The binder covers a compact patch on one face of its target, the DUF551 domain-containing protein from the bacterium Martelella (the sequence may be only one domain of it). The patch joins a β-strand to the glycine-rich loops beside it. It is mixed in character: aromatic and other hydrophobic side chains lie close to lysines, an arginine and a glutamate, and the glycines leave stretches of backbone exposed. The binder is a nanobody, and numbering simply counts along each chain. Everything said here about structure or binding was computed from predicted models; nothing was measured.

Target sequence: MNGWNFDISAAPQGRHSISTYKTNAGETRERRDFVPEKVWIATKCEKVFPSYRLENGRWGGLATGEEPIAWMPYEVPVHPNSLQEDAA

Starting nanobody: QVQLVESGGGSVQAGGSLRLSCAASGSTSSIEGLGWFRQAPGKEREGVAALVIDLDRTYYADSVKGRFTVSLDNAKNTVYLQMNSLKPEDTALYYCAANDVLAGNVFDPGEYAYWGQGTQVTVSA

Structure prediction before any mutation:
Amino acid sequence: MNGWNFDISAAPQGRHSISTYKTNAGETRERRDFVPEKVWIATKCEKVFPSYRLENGRWGGLATGEEPIAWMPYEVPVHPNSLQEDAA
Amino acid sequence: QVQLVESGGGSVQAGGSLRLSCAASGSTSSIEGLGWFRQAPGKEREGVAALVIDLDRTYYADSVKGRFTVSLDNAKNTVYLQMNSLKPEDTALYYCAANDVLAGNVFDPGEYAYWGQGTQVTVSA
């Protein structure tokens, strides 16, 4: 098994996060952020790179002619300090 | 509200180099996609180079690959396009573009909400 999932519609989608911010005029506003979940994709043109799946089934960060056909979980090493207890 | 201001255009002989700058201001913390586009007279606007911050990926049109380099200086909110080995066909008005939610093809101008006014690059034979 090569670890690739060829059911592109099964790729994880990100989640929504709600936060607040200040405008340049000092006004507090609510922001609805889509927090993507990064995955590896393989394309029909035989490229492999990270992307994220959007809610409408579209994929982020594609060049012309790049069509996702498979995905797998994204794992990137983290600096050891980022594994320490959160600073809350 | 994001404002983009390009600079660094000019005239150069073929084989020369230029570095374009695009200074971003305003609500820039949510910007994920950055791109350079160009439009020559009588032609459609085309994507040249792009950067998606969270994906840590740069993108180049085949016509500029190996010659142009896009980069970002987060401390200055400035994106650069280093253009080396310039050719007369690189002559165009160059635009910086940005978007906070990136979807689809990075070279589709319809995916970008914010645009600069452009800087002219002229490459003489």

In the starting model, the binder's CDR2 lay along the target strand K47–S51. Binder L55 packed against target K38, P50, S51 and Y52, while the backbone of binder D54 hydrogen-bonded to K38. Binder R57 packed on F49 and paired with E66, but sat close to the like-charged K47. Binder Y59 packed on G61 and A63 and hydrogen-bonded to the backbone of G61. From CDR3, G104 and V106 made backbone bonds to the target loop around W59–L62, N105 bonded to T64, and E111 formed a salt bridge with R58.

The first mutant paired Y59K in CDR2 with V106I in CDR3. Think of the pair as a predicted downgrade to binding. Y59 had used its ring on target G61 and A63, and V106 had packed on G61; neither replacement could be placed with confidence. A likely reason is that K59 brought positive charge towards target K47, though the pair can't be separated here. The starting design stayed the best so far.

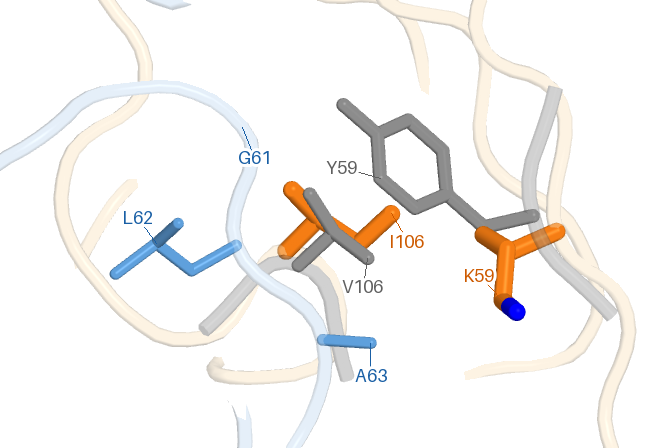
Close-up of Y59K and V106I with target residues G61, L62 and A63; the old side chains are gray, the new ones orange and the target's residues blue. These views use one predicted model apiece and draw its polar contacts as dashes; only those that persist from model to model count as bonds in the text.

Next came R57E, in the middle of CDR2. Predicted binding by this mutant trailed that of the best design so far by a wide margin. R57 had paired with target E66, packed on F49 and hydrogen-bonded to the backbone of G61, whereas E57 had no reliable position. The edit probably set two negative charges, E57 and target E66, against each other. The starting design was kept.

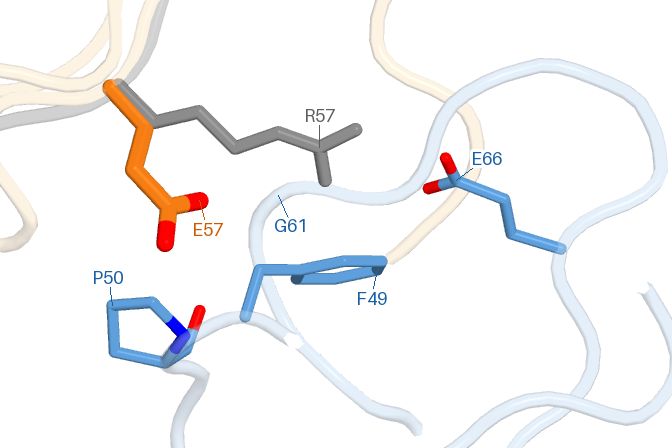
Close-up of R57E, laid onto the earlier design's pose, with target residues F49, P50, G61 and E66.

S29T changed a CDR1 residue. Taken on its own, the edit appeared binding-neutral in the predictions. Neither S29 nor T29 held a steady contact with the target, and the two side chains are both small and polar, so little change would be expected. The starting design remained the reference.

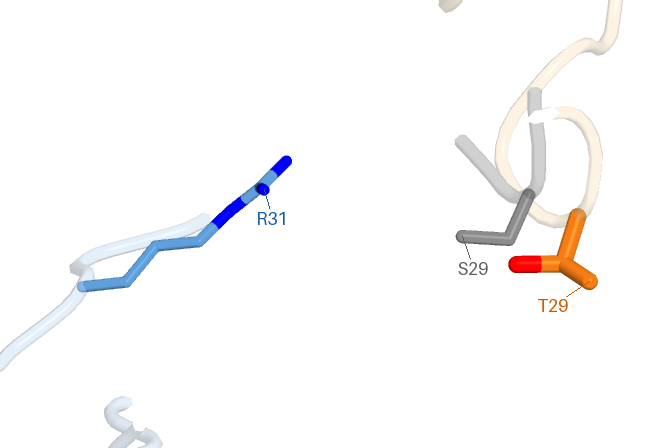
Close-up of S29T with target residue R31.

G104D put an acid into CDR3, where G104 had made backbone bonds to target W59 and L62. The edit was predicted to render the binder neither more nor less potent. D104 kept the bond to L62, lost the one to W59, and gained packing and a salt bridge with R58; nearby, binder L102 now packed on Y52, L54 and G60. The new salt bridge may have added little because binder E111 already paired with R58. The edit was not carried forward.

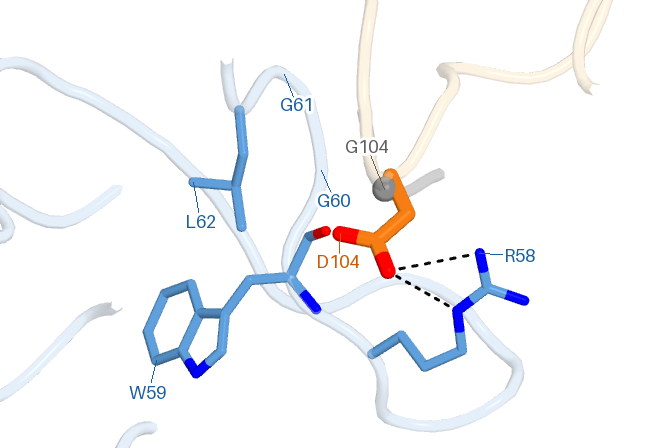
Close-up of G104D with target residues R58, W59, G60, G61 and L62.

N105L altered the neighboring CDR3 residue. The mutant's engagement with the target likely remained steady. N105 had hydrogen-bonded to target T64; L105 gave that up and packed on L62 instead. One modest polar contact was apparently exchanged for a modest hydrophobic one. The starting design was still the best so far.

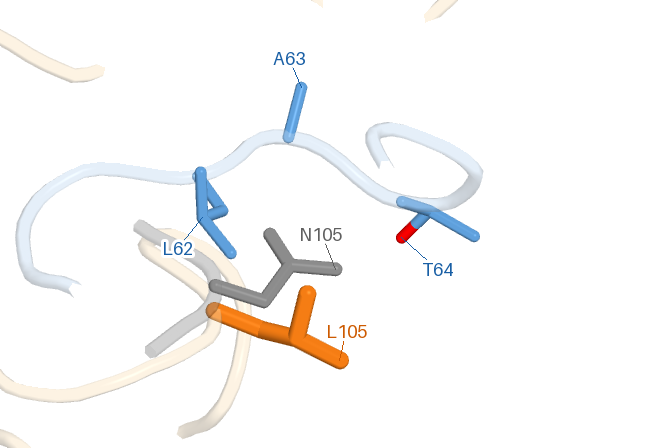
Close-up of N105L with target residues L62, A63 and T64.

Y59R returned to position 59 in CDR2, this time as a single edit. Think of it as a predicted downgrade to binding, and a clear one. The contacts of Y59 with G61 and A63 were gone, and R59 could not be placed with confidence. As with lysine, the added positive charge near target K47 is a plausible cause. V106I was absent here, so a basic residue at 59 looks harmful without its help. The starting design stayed in place.

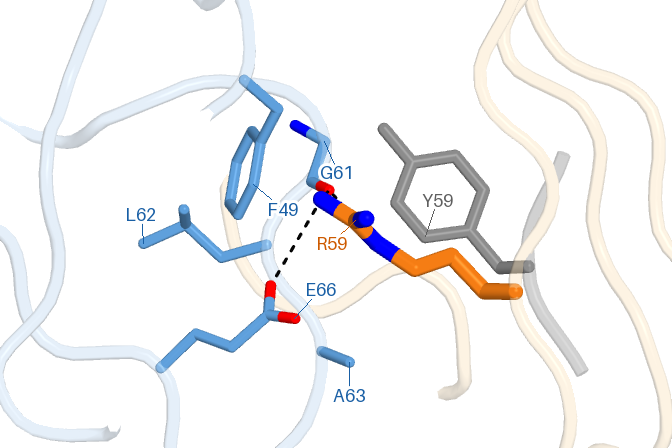
Close-up of Y59R with target residues F49, G61, L62, A63 and E66.

A103G trimmed a small CDR3 side chain. Predicted binding by the mutant resembled that of the best design so far. A103 had only grazed target L54, R58, W59 and G60, while G103 made a backbone hydrogen bond to R58. Losing one methyl group probably cost little at so light a contact. The edit was not adopted.

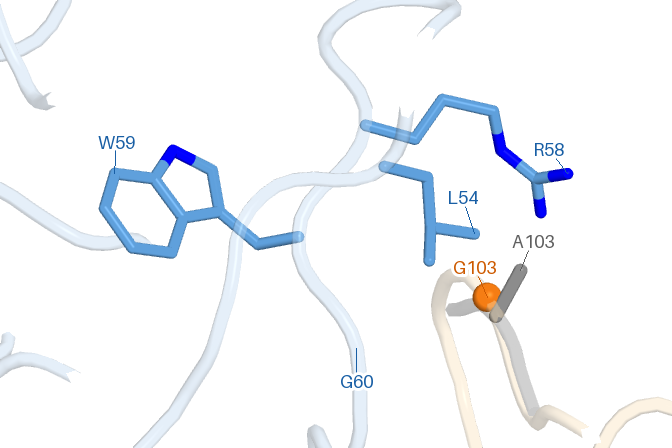
Close-up of A103G with target residues L54, R58, W59 and G60.

D54P replaced an acid in CDR2. Taken on its own, the edit appeared binding-neutral in the predictions. D54 had reached target K38 through its backbone; P54 lost that bond but packed on the ring of Y52, which may have made up the difference. The starting design carried on as the reference.

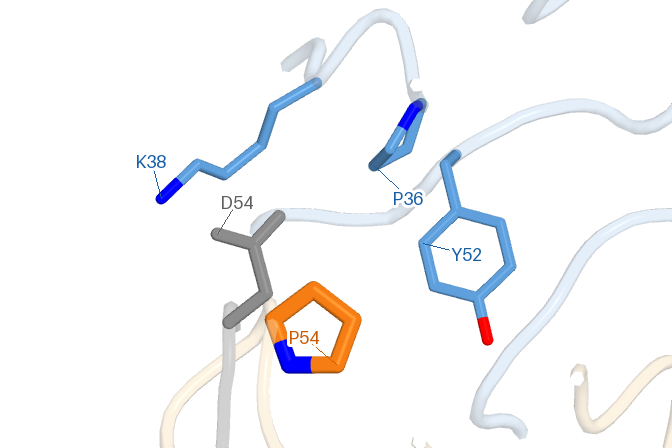
Close-up of D54P with target residues P36, K38 and Y52.

V52S exchanged a hydrophobic CDR2 residue for a small polar one. The edit was predicted to render the binder more potent at binding the target. V52 had made only glancing contact with target Y52 and G61, and S52 made no steady contact at all, so position 52 itself doesn't explain the gain. Elsewhere, binder E32 began to hydrogen-bond to and pack on target Y52, which may have contributed. V52S was carried forward, and all later edits were made on top of it.

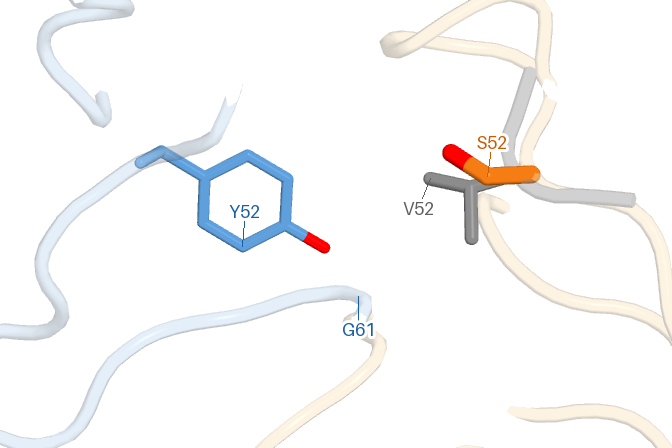
Close-up of V52S with target residues Y52 and G61.

The next mutant combined Y59R in CDR2 with E111A in CDR3. Its engagement with the target likely faded, and badly. Y59 lost its contacts with G61, E111 lost its salt bridge with target R58, and neither new residue had a dependable position. Removing the negative charge opposite R58 could well have added to the harm expected from R59, but this mutant doesn't isolate it. The V52S design stayed the best so far.

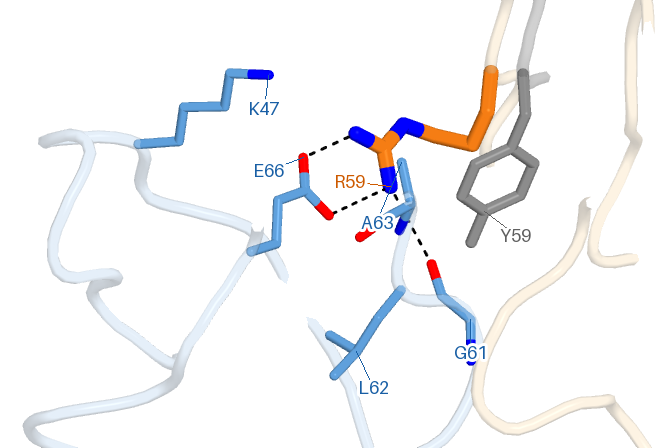
Close-up of Y59R with target residues K47, G61, L62, A63 and E66.

Y59Q put a neutral amide at the same CDR2 position. Think of this edit as a predicted upgrade to binding. Q59 kept the hydrogen bond to the backbone of target G61 but gave up the ring's packing there. CDR3 shifted too: L102 packed on Y52 and G60, and A103 formed a backbone bond with G61, while E32 lost its contacts with Y52 and V101 its packing on L54. An uncharged polar side chain probably suits this spot, where exposed backbone lies near charged residues. The best design so far now carried V52S and Y59Q.

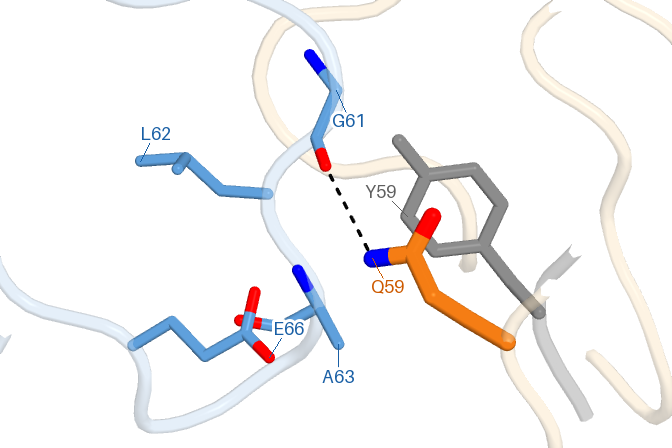
Close-up of Y59Q with target residues G61, L62, A63 and E66.

I53R introduced a positive charge in CDR2. Predicted binding by the mutant resembled that of the best design so far. Neither I53 nor R53 held a steady contact with the target, although binder Q59 picked up a hydrogen bond to E66. With R53 making no contact of its own, its charge probably counted for little. The edit was left out.

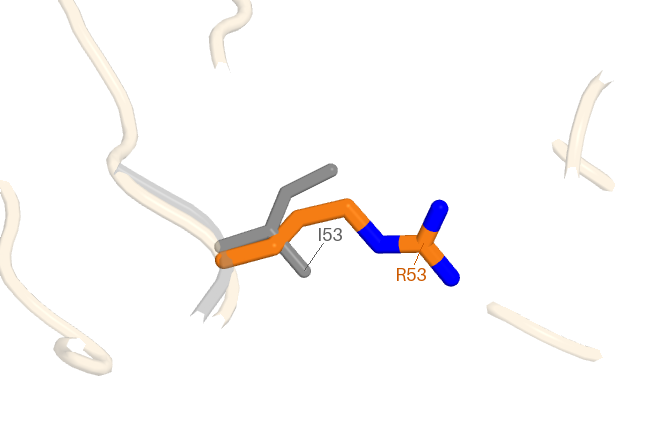
Close-up of I53R, with no target residue close enough to be drawn.

Another double mutant joined R57K in CDR2 to N105D in CDR3. Taken together, the edits appeared to disfavor binding strongly in the predictions. R57 had packed on F49, bonded to the backbone of G61 and paired with E66; N105 had bonded to T64. Neither K57 nor D105 could be placed reliably. K57 keeps the positive charge of R57, so loss of charge there can't be the reason, and the share owed to each edit is unknown. The best design so far was unchanged.

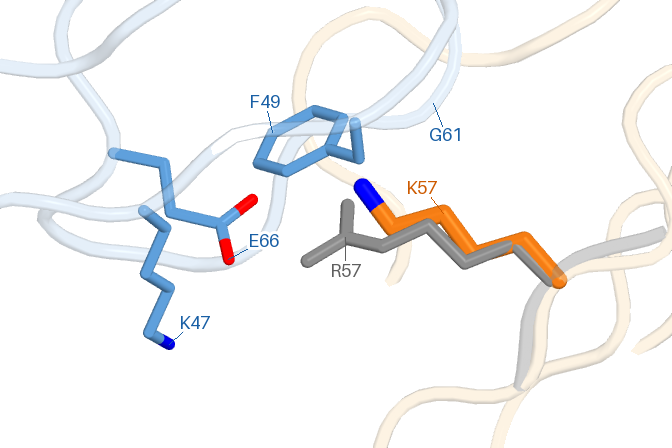
Close-up of R57K, laid onto the earlier design's pose, with target residues K47, F49, G61 and E66.

S52I and Q59Y, both in CDR2, were then made together. They were predicted to render the binder far less potent at binding the target. Locally, contacts increased: I52 packed on G61, and Y59 packed on G61 and A63 while still bonding to the backbone of G61. In CDR3, V101 moved onto Y52 and L54, and L102 gained a backbone bond to G61 but lost its packing on Y52, G60 and G61. The contacts don't readily account for so large a drop. The design with V52S and Y59Q was retained.

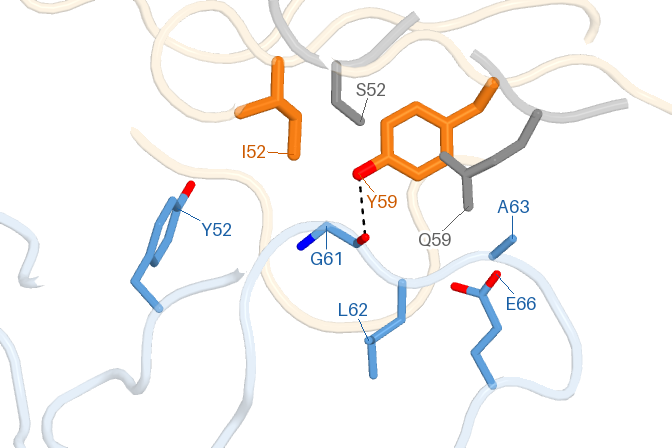
Close-up of Q59Y and S52I with target residues Y52, G61, L62, A63 and E66.

Q59N shortened the amide side chain at 59. The mutant's engagement with the target likely remained steady. Q59 had bonded to the backbone of G61, whereas N59 packed on A63, and binder D54 gained packing on Y52. Both residues are neutral amides, which may be why the prediction hardly moved. Q59 stayed.

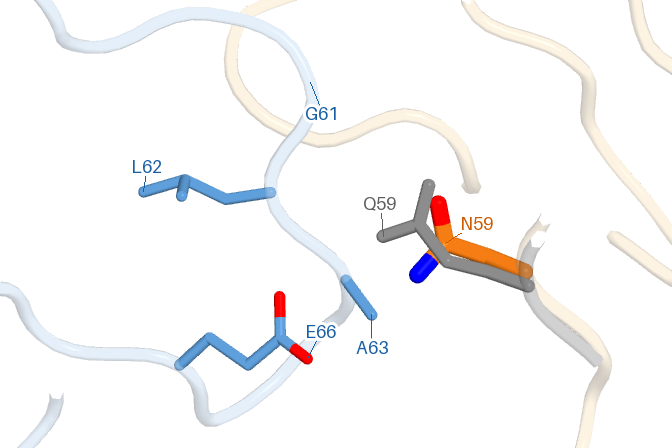
Close-up of Q59N with target residues G61, L62, A63 and E66.

G33T in CDR1 was combined with R57Y in CDR2. Think of the pair as a predicted upgrade to binding. Position 33 had no steady target contact before or after. Y57 kept the packing on F49 but gave up R57's bonds to G61 and E66, along with its like-charge clash with K47. Q59 now bonded to both K47 and E66 and packed on A63, while some packing by L55, L102 and V106 was lost. Relief of the clash is a reasonable explanation, though G33T wasn't tested alone. Both edits were carried forward.

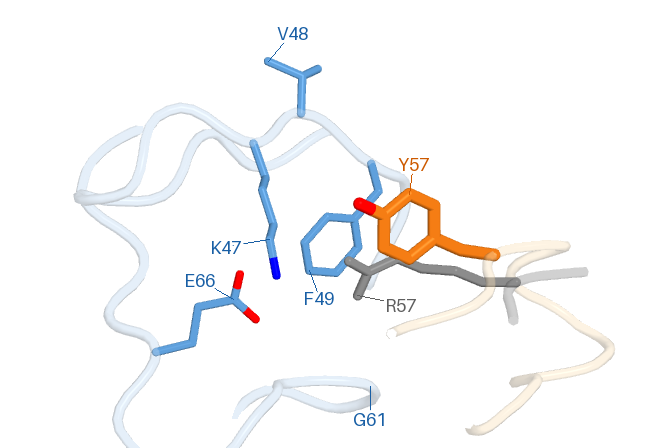
Close-up of R57Y with target residues K47, V48, F49, G61 and E66.

D54S and Q59Y formed another CDR2 pair. Predicted binding by this mutant trailed that of the best design so far by a wide margin. D54 had bonded to K38 through its backbone and through a salt bridge; S54 bonded to Y52 instead. Q59 had bonded to K47, E66 and the backbone of G61, but Y59 only packed on G61. N105 also lost its contacts with T64, despite small gains by L55, Y57 and G104. The loss of polar partners for the target's charged residues probably hurt, with the blame unassigned between the edits. Neither was kept.

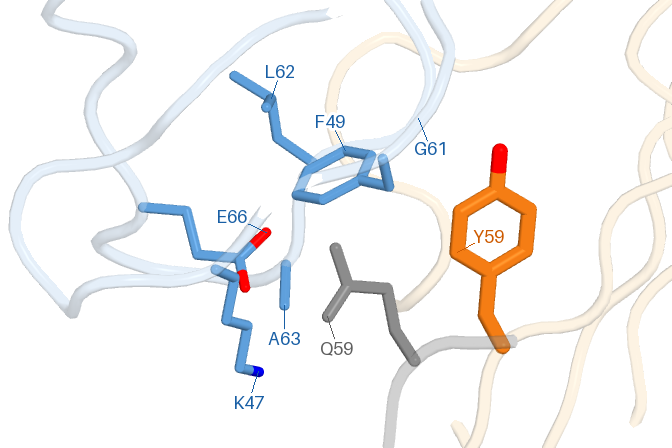
Close-up of Q59Y with target residues K47, F49, G61, L62, A63 and E66.

The overall best was therefore the design carrying G33T, V52S, R57Y and Y59Q. It was predicted to bind far better than the starting nanobody, with moderate confidence in its modelled interface.

Best design: QVQLVESGGGSVQAGGSLRLSCAASGSTSSIETLGWFRQAPGKEREGVAALSIDLDYTQYADSVKGRFTVSLDNAKNTVYLQMNSLKPEDTALYYCAANDVLAGNVFDPGEYAYWGQGTQVTVSA

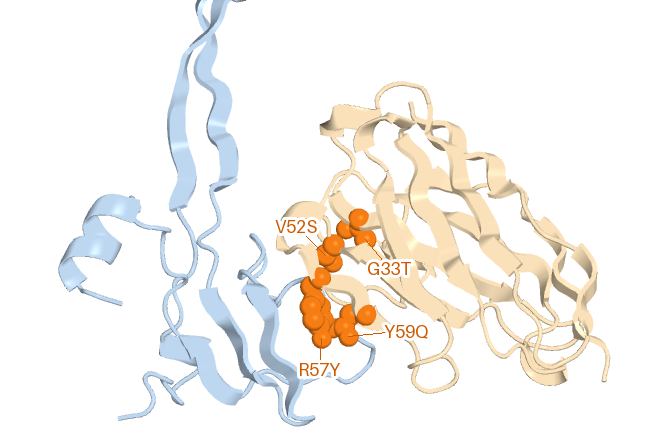
The whole final complex, with the target in pale blue, the binder in pale orange and the side chains that differ from the start as orange spheres.

For this target, the predictions favor a CDR2 that is neutral and polar at 59 and aromatic at 57. At 59, glutamine and asparagine scored alike, and glutamine improved on tyrosine; lysine and arginine are best avoided so close to K47. At 57, tyrosine can pack on F49 without crowding K47, though its gain came alongside G33T. Glutamate there faces E66 and looks strongly unfavorable, while lysine failed only in company with N105D. Serine is preferred to valine at 52, for reasons the contacts leave unclear.

Other positions carry the interface with less certainty about what they need. L55 supplies hydrophobic packing on P50, S51 and Y52 and was never varied. D54 pairs with K38, yet proline was tolerated there in the starting design, and serine was tried only beside Q59Y. In CDR3, backbone bonds from 103, 104 and 106 hold the G61–L62 loop, and single changes at 103, 104 and 105 made little difference. An acid at 111 to meet R58 is worth keeping, although its removal was tested only together with Y59R.